Scientist: The target is the Ecp2 effector protein-like domain-containing protein from Colletotrichum higginsianum, and the binder is an antibody Fv.
Target sequence: MEPLWFPDGRAKDECGSSSFIKDTGPNAPTTGRCRVLMEWAKANNGFFKTYNHHHANGRATWLLKTHPSGKNACAFWIKHDATIGYIGNTDVADLIRDSLKRFEMNFSGAWRVRARGETTCNGYAPGRHKASFTWWVDNE
Starting design, VH and VL: VH: EVQLQESGAELVRPGTSVKMSCKAAGYTFADRLTGWVKQRPGHGLEWIGDILPAYSDTNYNEKFKGKATLTADTSSSTAYMQLSSLTSEDSALYYCARNFSSSQHGYDYWGQGTLVTVSA VL: DIVMTQSPASLSASVGETVTITCRASENVGKTLTWYQQKQGKSPQLLVYNAANLAEGVPSRFSGSGSGTQFSLKINSLQPEDFGSYYCQHVRGLRITFGTGTKLEIK

This is the structural model for those sequences.
Amino acid sequence: MEPLWFPDGRAKDECGSSSFIKDTGPNAPTTGRCRVLMEWAKANNGFFKTYNHHHANGRATWLLKTHPSGKNACAFWIKHDATIGYIGNTDVADLIRDSLKRFEMNFSGAWRVRARGETTCNGYAPGRHKASFTWWVDNE
Amino acid sequence: EVQLQESGAELVRPGTSVKMSCKAAGYTFADRLTGWVKQRPGHGLEWIGDILPAYSDTNYNEKFKGKATLTADTSSSTAYMQLSSLTSEDSALYYCARNFSSSQHGYDYWGQGTLVTVSA
Amino acid sequence: DIVMTQSPASLSASVGETVTITCRASENVGKTLTWYQQKQGKSPQLLVYNAANLAEGVPSRFSGSGSGTQFSLKINSLQPEDFGSYYCQHVRGLRITFGTGTKLEIK
């Protein structure tokens, strides 16, 4: 199932502070492609509603990705530990922005970035209204 | 071919309940939001709520909380709406509709409508 | 609740005329505005999504525009099949609201 996107007229911030771990290398997506995703998230107010079913077997799922697919393509990936998790447009934009600022590197004339981190976002599970997210800026 | 087939017209008494159905064909019912919409003359279209059948996840217009209950049966690809404590204001045509996609919102296929008449 | 107000509530026009219907939101809804056409005795049909994107099979004489709180649906060179009611719809978070409706009648 593709990610469920819910637009809103106002910007949505569902998550708190995030850790950031660098993983940039010569096969990482290009910064230009990742910036396309950041700009989409800045320009489109709303949130993603995500279900634990998407993370069965511990697999991540993409929320945004560039076209065409390939070595340079960029996607924003997540997984979480709740029944339902929410992540807002400003969260996605900020995580990509900060990944670019912290971890972009040049490889043979091409600027690239790859990162991951953990953050706590609004969500639902029995007994709580939070979800622990792992996110990635990575190839598709 | 995408189709949404709603149950037939209902003539019911005030204070009772009614349950209508919306059978989907031609797509993966469990993975698409199914919405419900009320239409009365002079009131236009009113959104009641929607359901994501795979997770039985519902969202309601606050106006219809306590009035409408949405359920779905993925094995039969059928969505249901129950209206409770019926009054004359519940007399309306009720549509089910399929949401266009997970990222683009709009109802691209609609049922034919279920006419509910609440008569004393 | 976000209120969606359409103008005019009704209008009469002749085949071949160009008409514009507007939809005003009480709050900023970005570009998440959808237009439907409902012909007499029929279910609504999707015309425009995301303010300006025509649904599949919709003639190019229809066009949508706007963002934020002000949106328009323009119908160039009206055809006999264009008469009926038109509704805007917005999505804000988990909430969906329809506009008040515009009835387009043959003159």
The structures we discuss are computed models, and every change in binding is likewise a prediction, not a measurement. First variant: D31F in VH, in CDR-H1. Does D31F make the binder–target association less stable?

Colleague: Yes, the association is predicted to become less stable, so the starting design remains the best design so far. Counting residues sequentially along each chain, VH D31 sits against the target's M1. F31 merely grazes M1, and two neighbors lose contacts as well: VH L33 with the target's F6, and VH L52 with M1. Possibly the bulky aromatic ring fits poorly here, where a small acid sat comfortably.

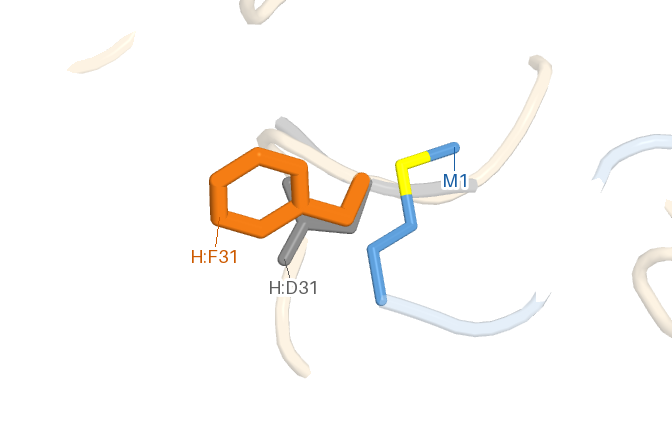
Close-up of VH D31F beside target residue M1, with the old side chain in gray, the new one in orange and the target in blue. In every panel, a dashed line is a polar contact in that particular model; the text follows the consensus of the predictions, so the two can differ.

Scientist: Now VL, CDR-L3: L94E, on the starting design. Hypothetically, would L94E make this binder worse at binding the target or better?

Colleague: Better, and by a large predicted margin. This variant becomes the best design so far. L94 lies against the target's F6 and F47. E94 keeps both contacts, reaches K49 with a salt bridge and hydrogen-bonds to Y86. A likely reason is that an acid can pair with the lysine beside those aromatic rings, which leucine can't. There are costs: VH L33 loses F6, and the backbone hydrogen bond between VL G93 and P7 goes. VH S103 gains contact with W5.

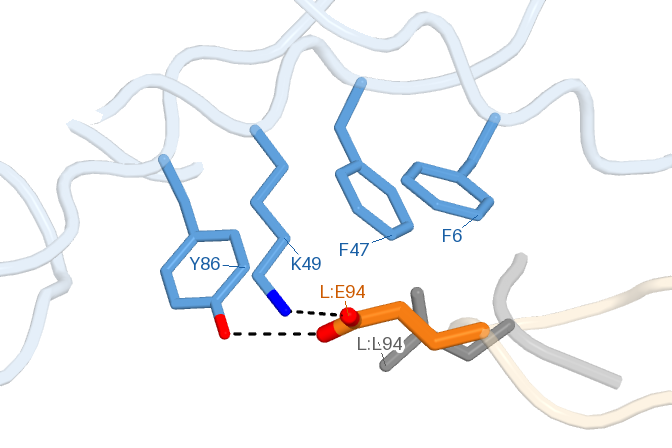
Close-up of VL L94E with target residues F6, F47, K49 and Y86.

Scientist: With E94 in place, take L33F in VH CDR-H1. Say whether L33F raises binding.

Colleague: It doesn't; the prediction is that it lowers it, so L33 stays. In the best design so far, L33 only skims the target's L4 and F6. F33 settles more firmly against F6, yet the variant still comes out behind. The contacts don't explain that; one more aromatic contact is evidently not enough by itself.

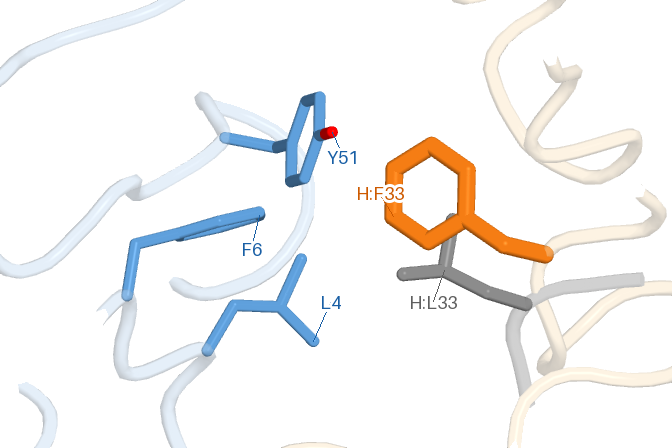
Close-up of VH L33F with target residues L4, F6 and Y51.

Scientist: Back to VL 94, this time E94R. Pick the right word for the E94R variant's binding: stronger or weaker?

Colleague: Weaker, by a large predicted margin, and E94 is kept. E94 holds K49 through a salt bridge, hydrogen-bonds to Y86 and rests on F6 and F47. For R94 the model doesn't settle on an arrangement that can be trusted, so its new contacts can't be read. The probable problem is charge: arginine is positive, like K49.

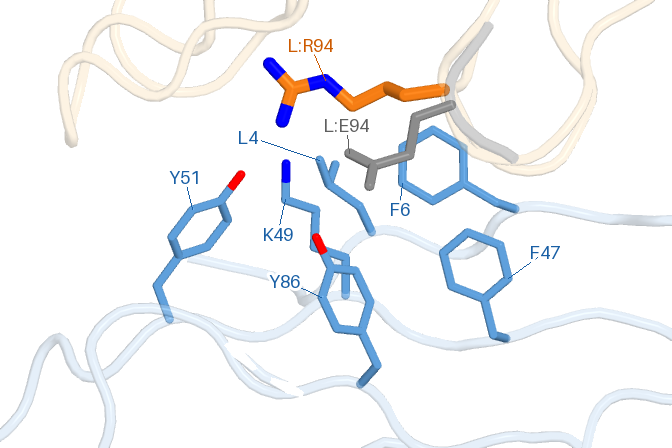
Close-up of VL E94R, laid onto the earlier design's pose, with target residues L4, F6, F47, K49, Y51 and Y86.

Scientist: Next is G30D in VL CDR-L1. Does G30D make the association less stable?

Colleague: Yes, it is predicted to be less stable, and G30 stays. G30 just brushes the target's G9. D30 makes only glancing contact with D8, G9 and N45, although the backbone hydrogen bond between VL G93 and P7 returns. One plausible cause is that the mutation brings a negative charge close to D8, which is also negative.

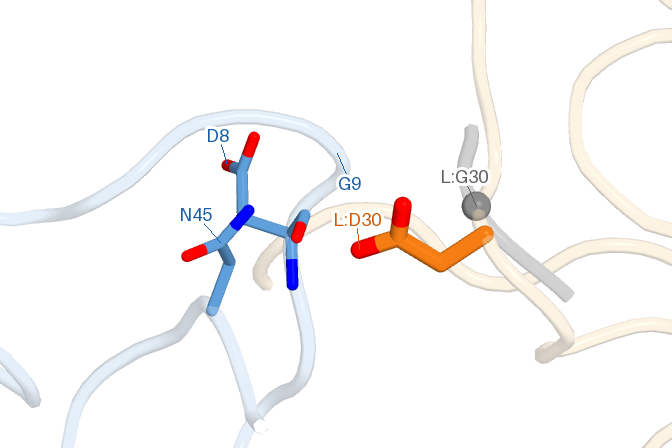
Close-up of VL G30D with target residues D8, G9 and N45.

Scientist: Then S102N in VH CDR-H3. Hypothetically, would S102N make this binder worse or better at binding the target?

Colleague: Better, according to the prediction, though the gain isn't described as large. This variant, carrying both E94 and N102, is now the best design so far. S102 rests on the target's L4 and shares a backbone-to-backbone hydrogen bond with W5. N102 keeps both, adds contact with E2 and hydrogen-bonds through its side chain to E2's backbone. Asparagine's longer, polar side chain probably makes that reach possible.

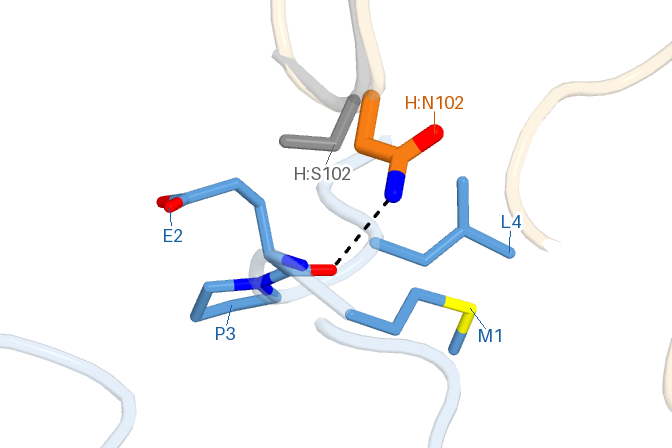
Close-up of VH S102N with target residues M1, E2, P3 and L4.

Scientist: Let's put E94R in VL onto this N102 background. Say whether E94R raises binding here.

Colleague: It doesn't; it is predicted to lower it greatly, and E94 stays. This time the pose can be read. R94 still touches F6, but it loses F47, the hydrogen bond to Y86 and the salt bridge, and its positive charge lies close to K49's. Like charges repel, which fits the drop. Elsewhere, VH L52 loses M1 and VH S103 loses W5.

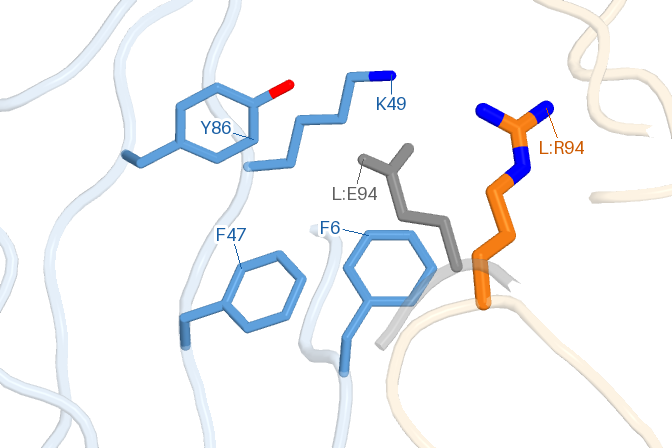
Close-up of VL E94R in the N102 background with target residues F6, F47, K49 and Y86.

Scientist: Now D57W in VH CDR-H2. Pick the right word for the D57W variant's binding: stronger or weaker?

Colleague: Weaker, with a large predicted loss, so D57 is kept. D57 forms a salt bridge with K49 and both hydrogen-bonds to and lies against Y51. With W57 the model gives no dependable placement of the two partners. Tryptophan can't supply the negative charge, and it is far bulkier; this variant can't tell us which matters more.

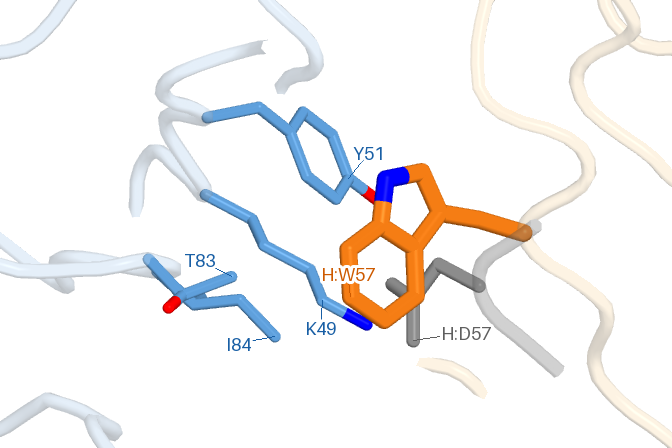
Close-up of VH D57W with target residues K49, Y51, T83 and I84.

Scientist: At VL 94 again, E94Y. Does E94Y make the association less stable?

Colleague: Yes, much less stable in the prediction, and E94 remains. Y94 still lies against F6, F47 and K49, but the salt bridge and the hydrogen bond to Y86 are gone. New contacts appear elsewhere: VH L33 with L4, VL V91 with P7, and a hydrogen bond from N102's backbone to E2. VH L52 loses M1. Since the packing at 94 survives, the missing negative charge is the likeliest explanation.

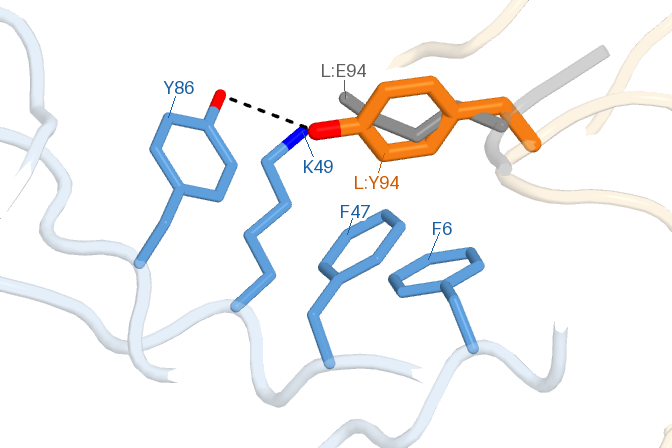
Close-up of VL E94Y with target residues F6, F47, K49 and Y86.

Scientist: What about A55F in VL CDR-L2? Hypothetically, would it make this binder worse or better at binding?

Colleague: Neither better nor worse; predicted binding is about the same, and the best design so far keeps A55. Neither A55 nor F55 has a steady contact with the target. The position seems to lie too far from it for side-chain size to count.

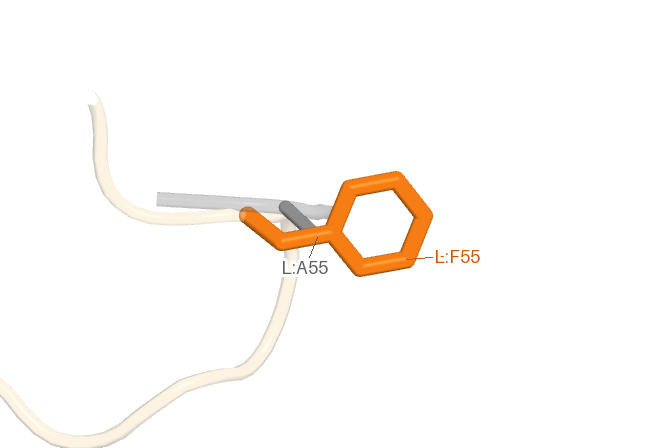
Close-up of VL A55F, with no target residue close enough to be drawn.

Scientist: V91N, in VL CDR-L3. Say whether V91N raises binding.

Colleague: It doesn't; binding is predicted to be flat, and V91 stays. V91 lightly touches the target's F6 and P7, and N91 has no lasting contact at all. So little was there to lose that a polar replacement hardly registers.

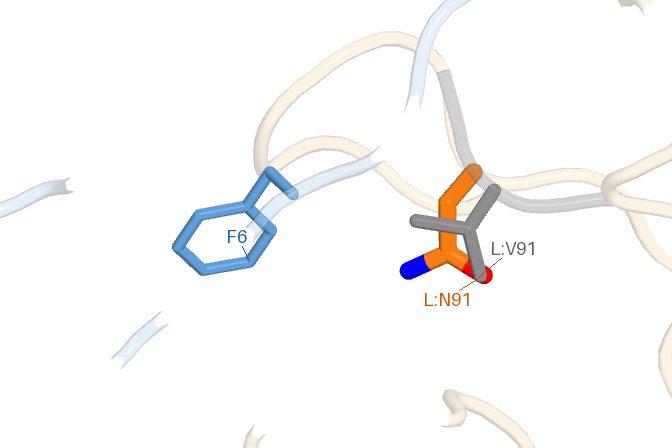
Close-up of VL V91N with target residue F6.

Scientist: And N28L, in VL CDR-L1. Pick the right word for its binding: stronger or weaker?

Colleague: Neither; the two are predicted to be about equal, and N28 is retained. Both N28 and L28 make only marginal contact with the target's G9. Swapping a polar side chain for a greasy one probably matters little with so slight a contact.

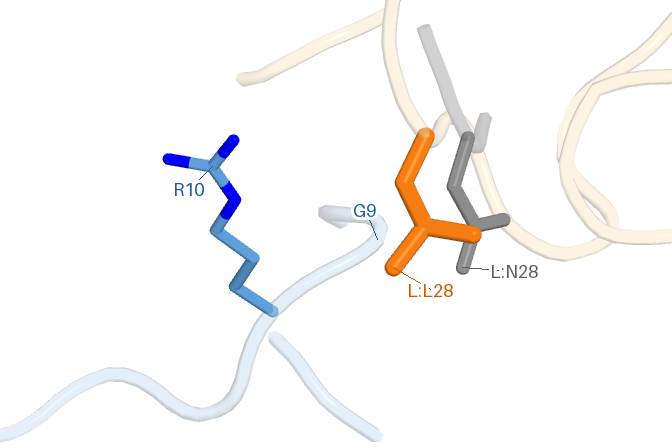
Close-up of VL N28L with target residues G9 and R10.

Scientist: Y55V in VH CDR-H2 removes an aromatic ring. Does Y55V make the association less stable?

Colleague: No, predicted stability is about the same, and Y55 is kept. Y55 rests on M1 and Y51. V55 keeps Y51, gives up M1 and touches H53 instead, while VL R92 gains a salt bridge with D8. Those exchanges may roughly cancel, so the ring doesn't look essential.

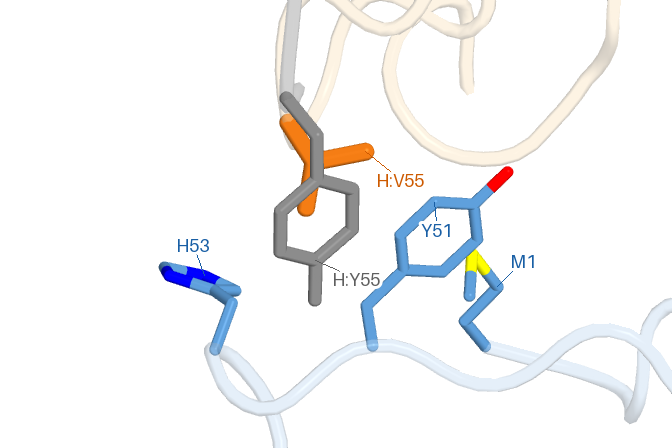
Close-up of VH Y55V with target residues M1, Y51 and H53.

Scientist: E27D in VL CDR-L1 keeps the charge but shortens the side chain. Would it, hypothetically, make the binder worse or better?

Colleague: Neither; the prediction is about level, and E27 stays. E27 has no steady contact with the target, whereas D27 forms a salt bridge with R10. The contacts alone don't say why that brings no gain. It does show that a new salt bridge in the model is no guarantee of stronger predicted binding.

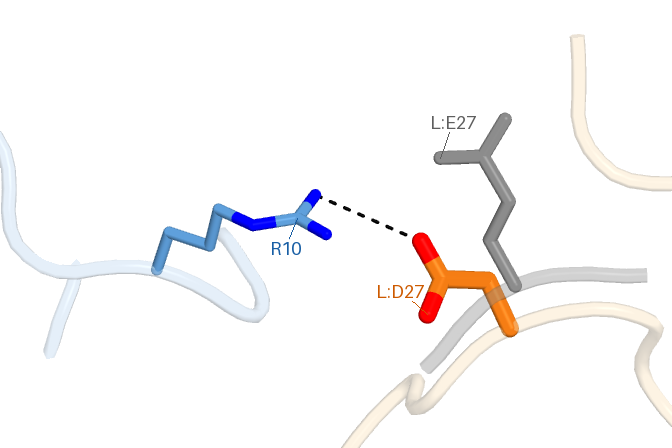
Close-up of VL E27D with target residue R10.

Scientist: One more aromatic at VL 94: E94W. Say whether E94W raises binding.

Colleague: It doesn't; it is predicted to lower it substantially, and E94 holds its place. W94 keeps F6 but loses F47 and K49, along with the salt bridge and the hydrogen bond to Y86. VL G93 gains a backbone hydrogen bond to D8. As with tyrosine, a large ring apparently can't stand in for the negative charge.

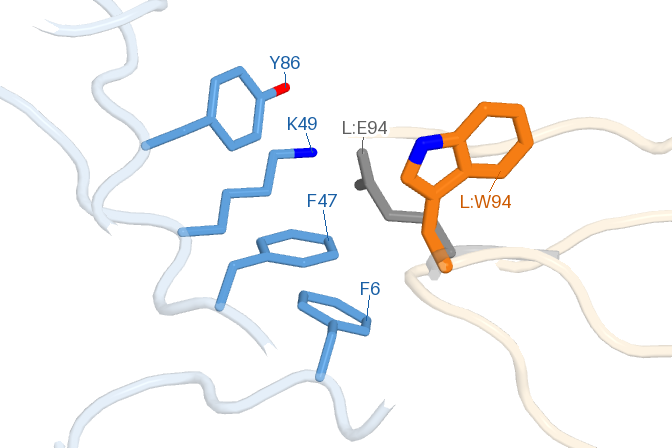
Close-up of VL E94W with target residues F6, F47, K49 and Y86.

Scientist: L52A, in VH CDR-H2. Pick the right word for the L52A variant's binding: stronger or weaker?

Colleague: Neither; it is predicted to be about equal, so L52 stays. L52 touches M1 and Y51, and the smaller A52 keeps only M1. VH D31 loses M1, and N102 loses its side-chain hydrogen bond to E2's backbone. In return, VH L33 gains L4 and VL R92 gains a salt bridge with D8. The gains may offset the losses.

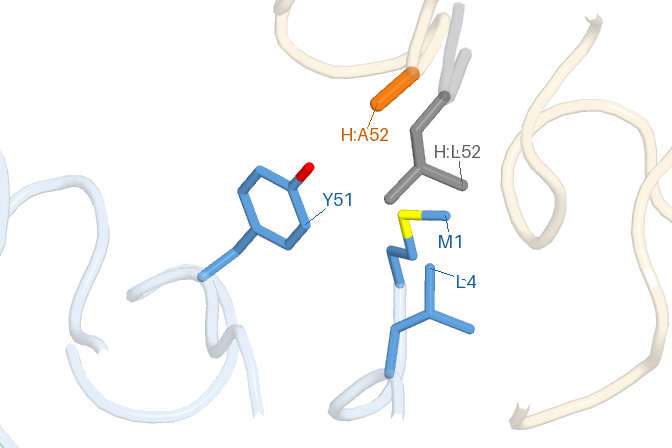
Close-up of VH L52A with target residues M1, L4 and Y51.

Scientist: So which design finishes as the best?

Colleague: The one carrying L94E in VL and S102N in VH. It is predicted to bind far better than the starting design, and its modelled interface is confident. Whether it really binds is unknown.
Final design, VH and VL: VH: EVQLQESGAELVRPGTSVKMSCKAAGYTFADRLTGWVKQRPGHGLEWIGDILPAYSDTNYNEKFKGKATLTADTSSSTAYMQLSSLTSEDSALYYCARNFSNSQHGYDYWGQGTLVTVSA VL: DIVMTQSPASLSASVGETVTITCRASENVGKTLTWYQQKQGKSPQLLVYNAANLAEGVPSRFSGSGSGTQFSLKINSLQPEDFGSYYCQHVRGERITFGTGTKLEIK

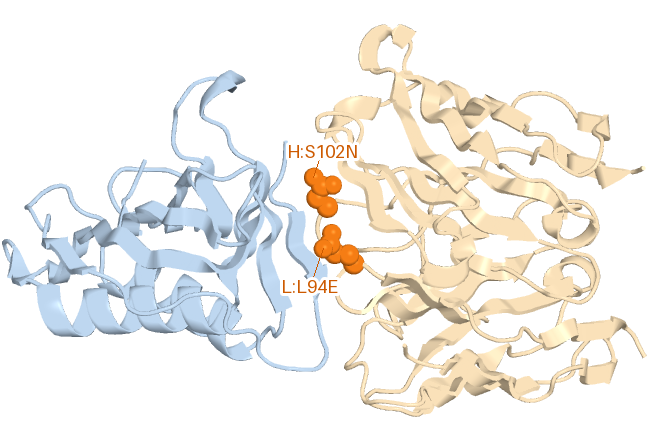
The whole final complex, with the target in pale blue, the binder in pale orange and the side chains that differ from the start as orange spheres.

Scientist: What does this target want from a binder?

Colleague: Above all, the predictions favor a negative charge facing K49. At VL 94, glutamate beats leucine, arginine, tyrosine and tryptophan, each by a large margin. It pairs with K49, hydrogen-bonds to Y86 and still rests on F6 and F47. Avoid a positive charge there, and don't expect packing alone to replace the acid.

VH D57 also pairs with K49, and keeping it is favored, though tryptophan is the only replacement tried, so charge and size can't be separated.

Scientist: And the target's first few residues, M1 to P7?

Colleague: At VH 102, a polar side chain that can reach E2's backbone is favored, with asparagine ahead of serine. Some doubt remains over how much that hydrogen bond contributes, because L52A loses it and still comes out level. In CDR-H1, phenylalanine is disfavored at both 31 and 33, so extra aromatic bulk is best avoided there.

Scientist: Where is there freedom?

Colleague: VH 52 and 55 tolerate smaller side chains in the predictions, and VL 27, 28, 55 and 91 accept the single changes tried. VL 30 is less forgiving: aspartate near D8 is disfavored. The broad lesson is to match charge at K49 first, and not to count on added bulk or an extra contact at the edge to improve binding.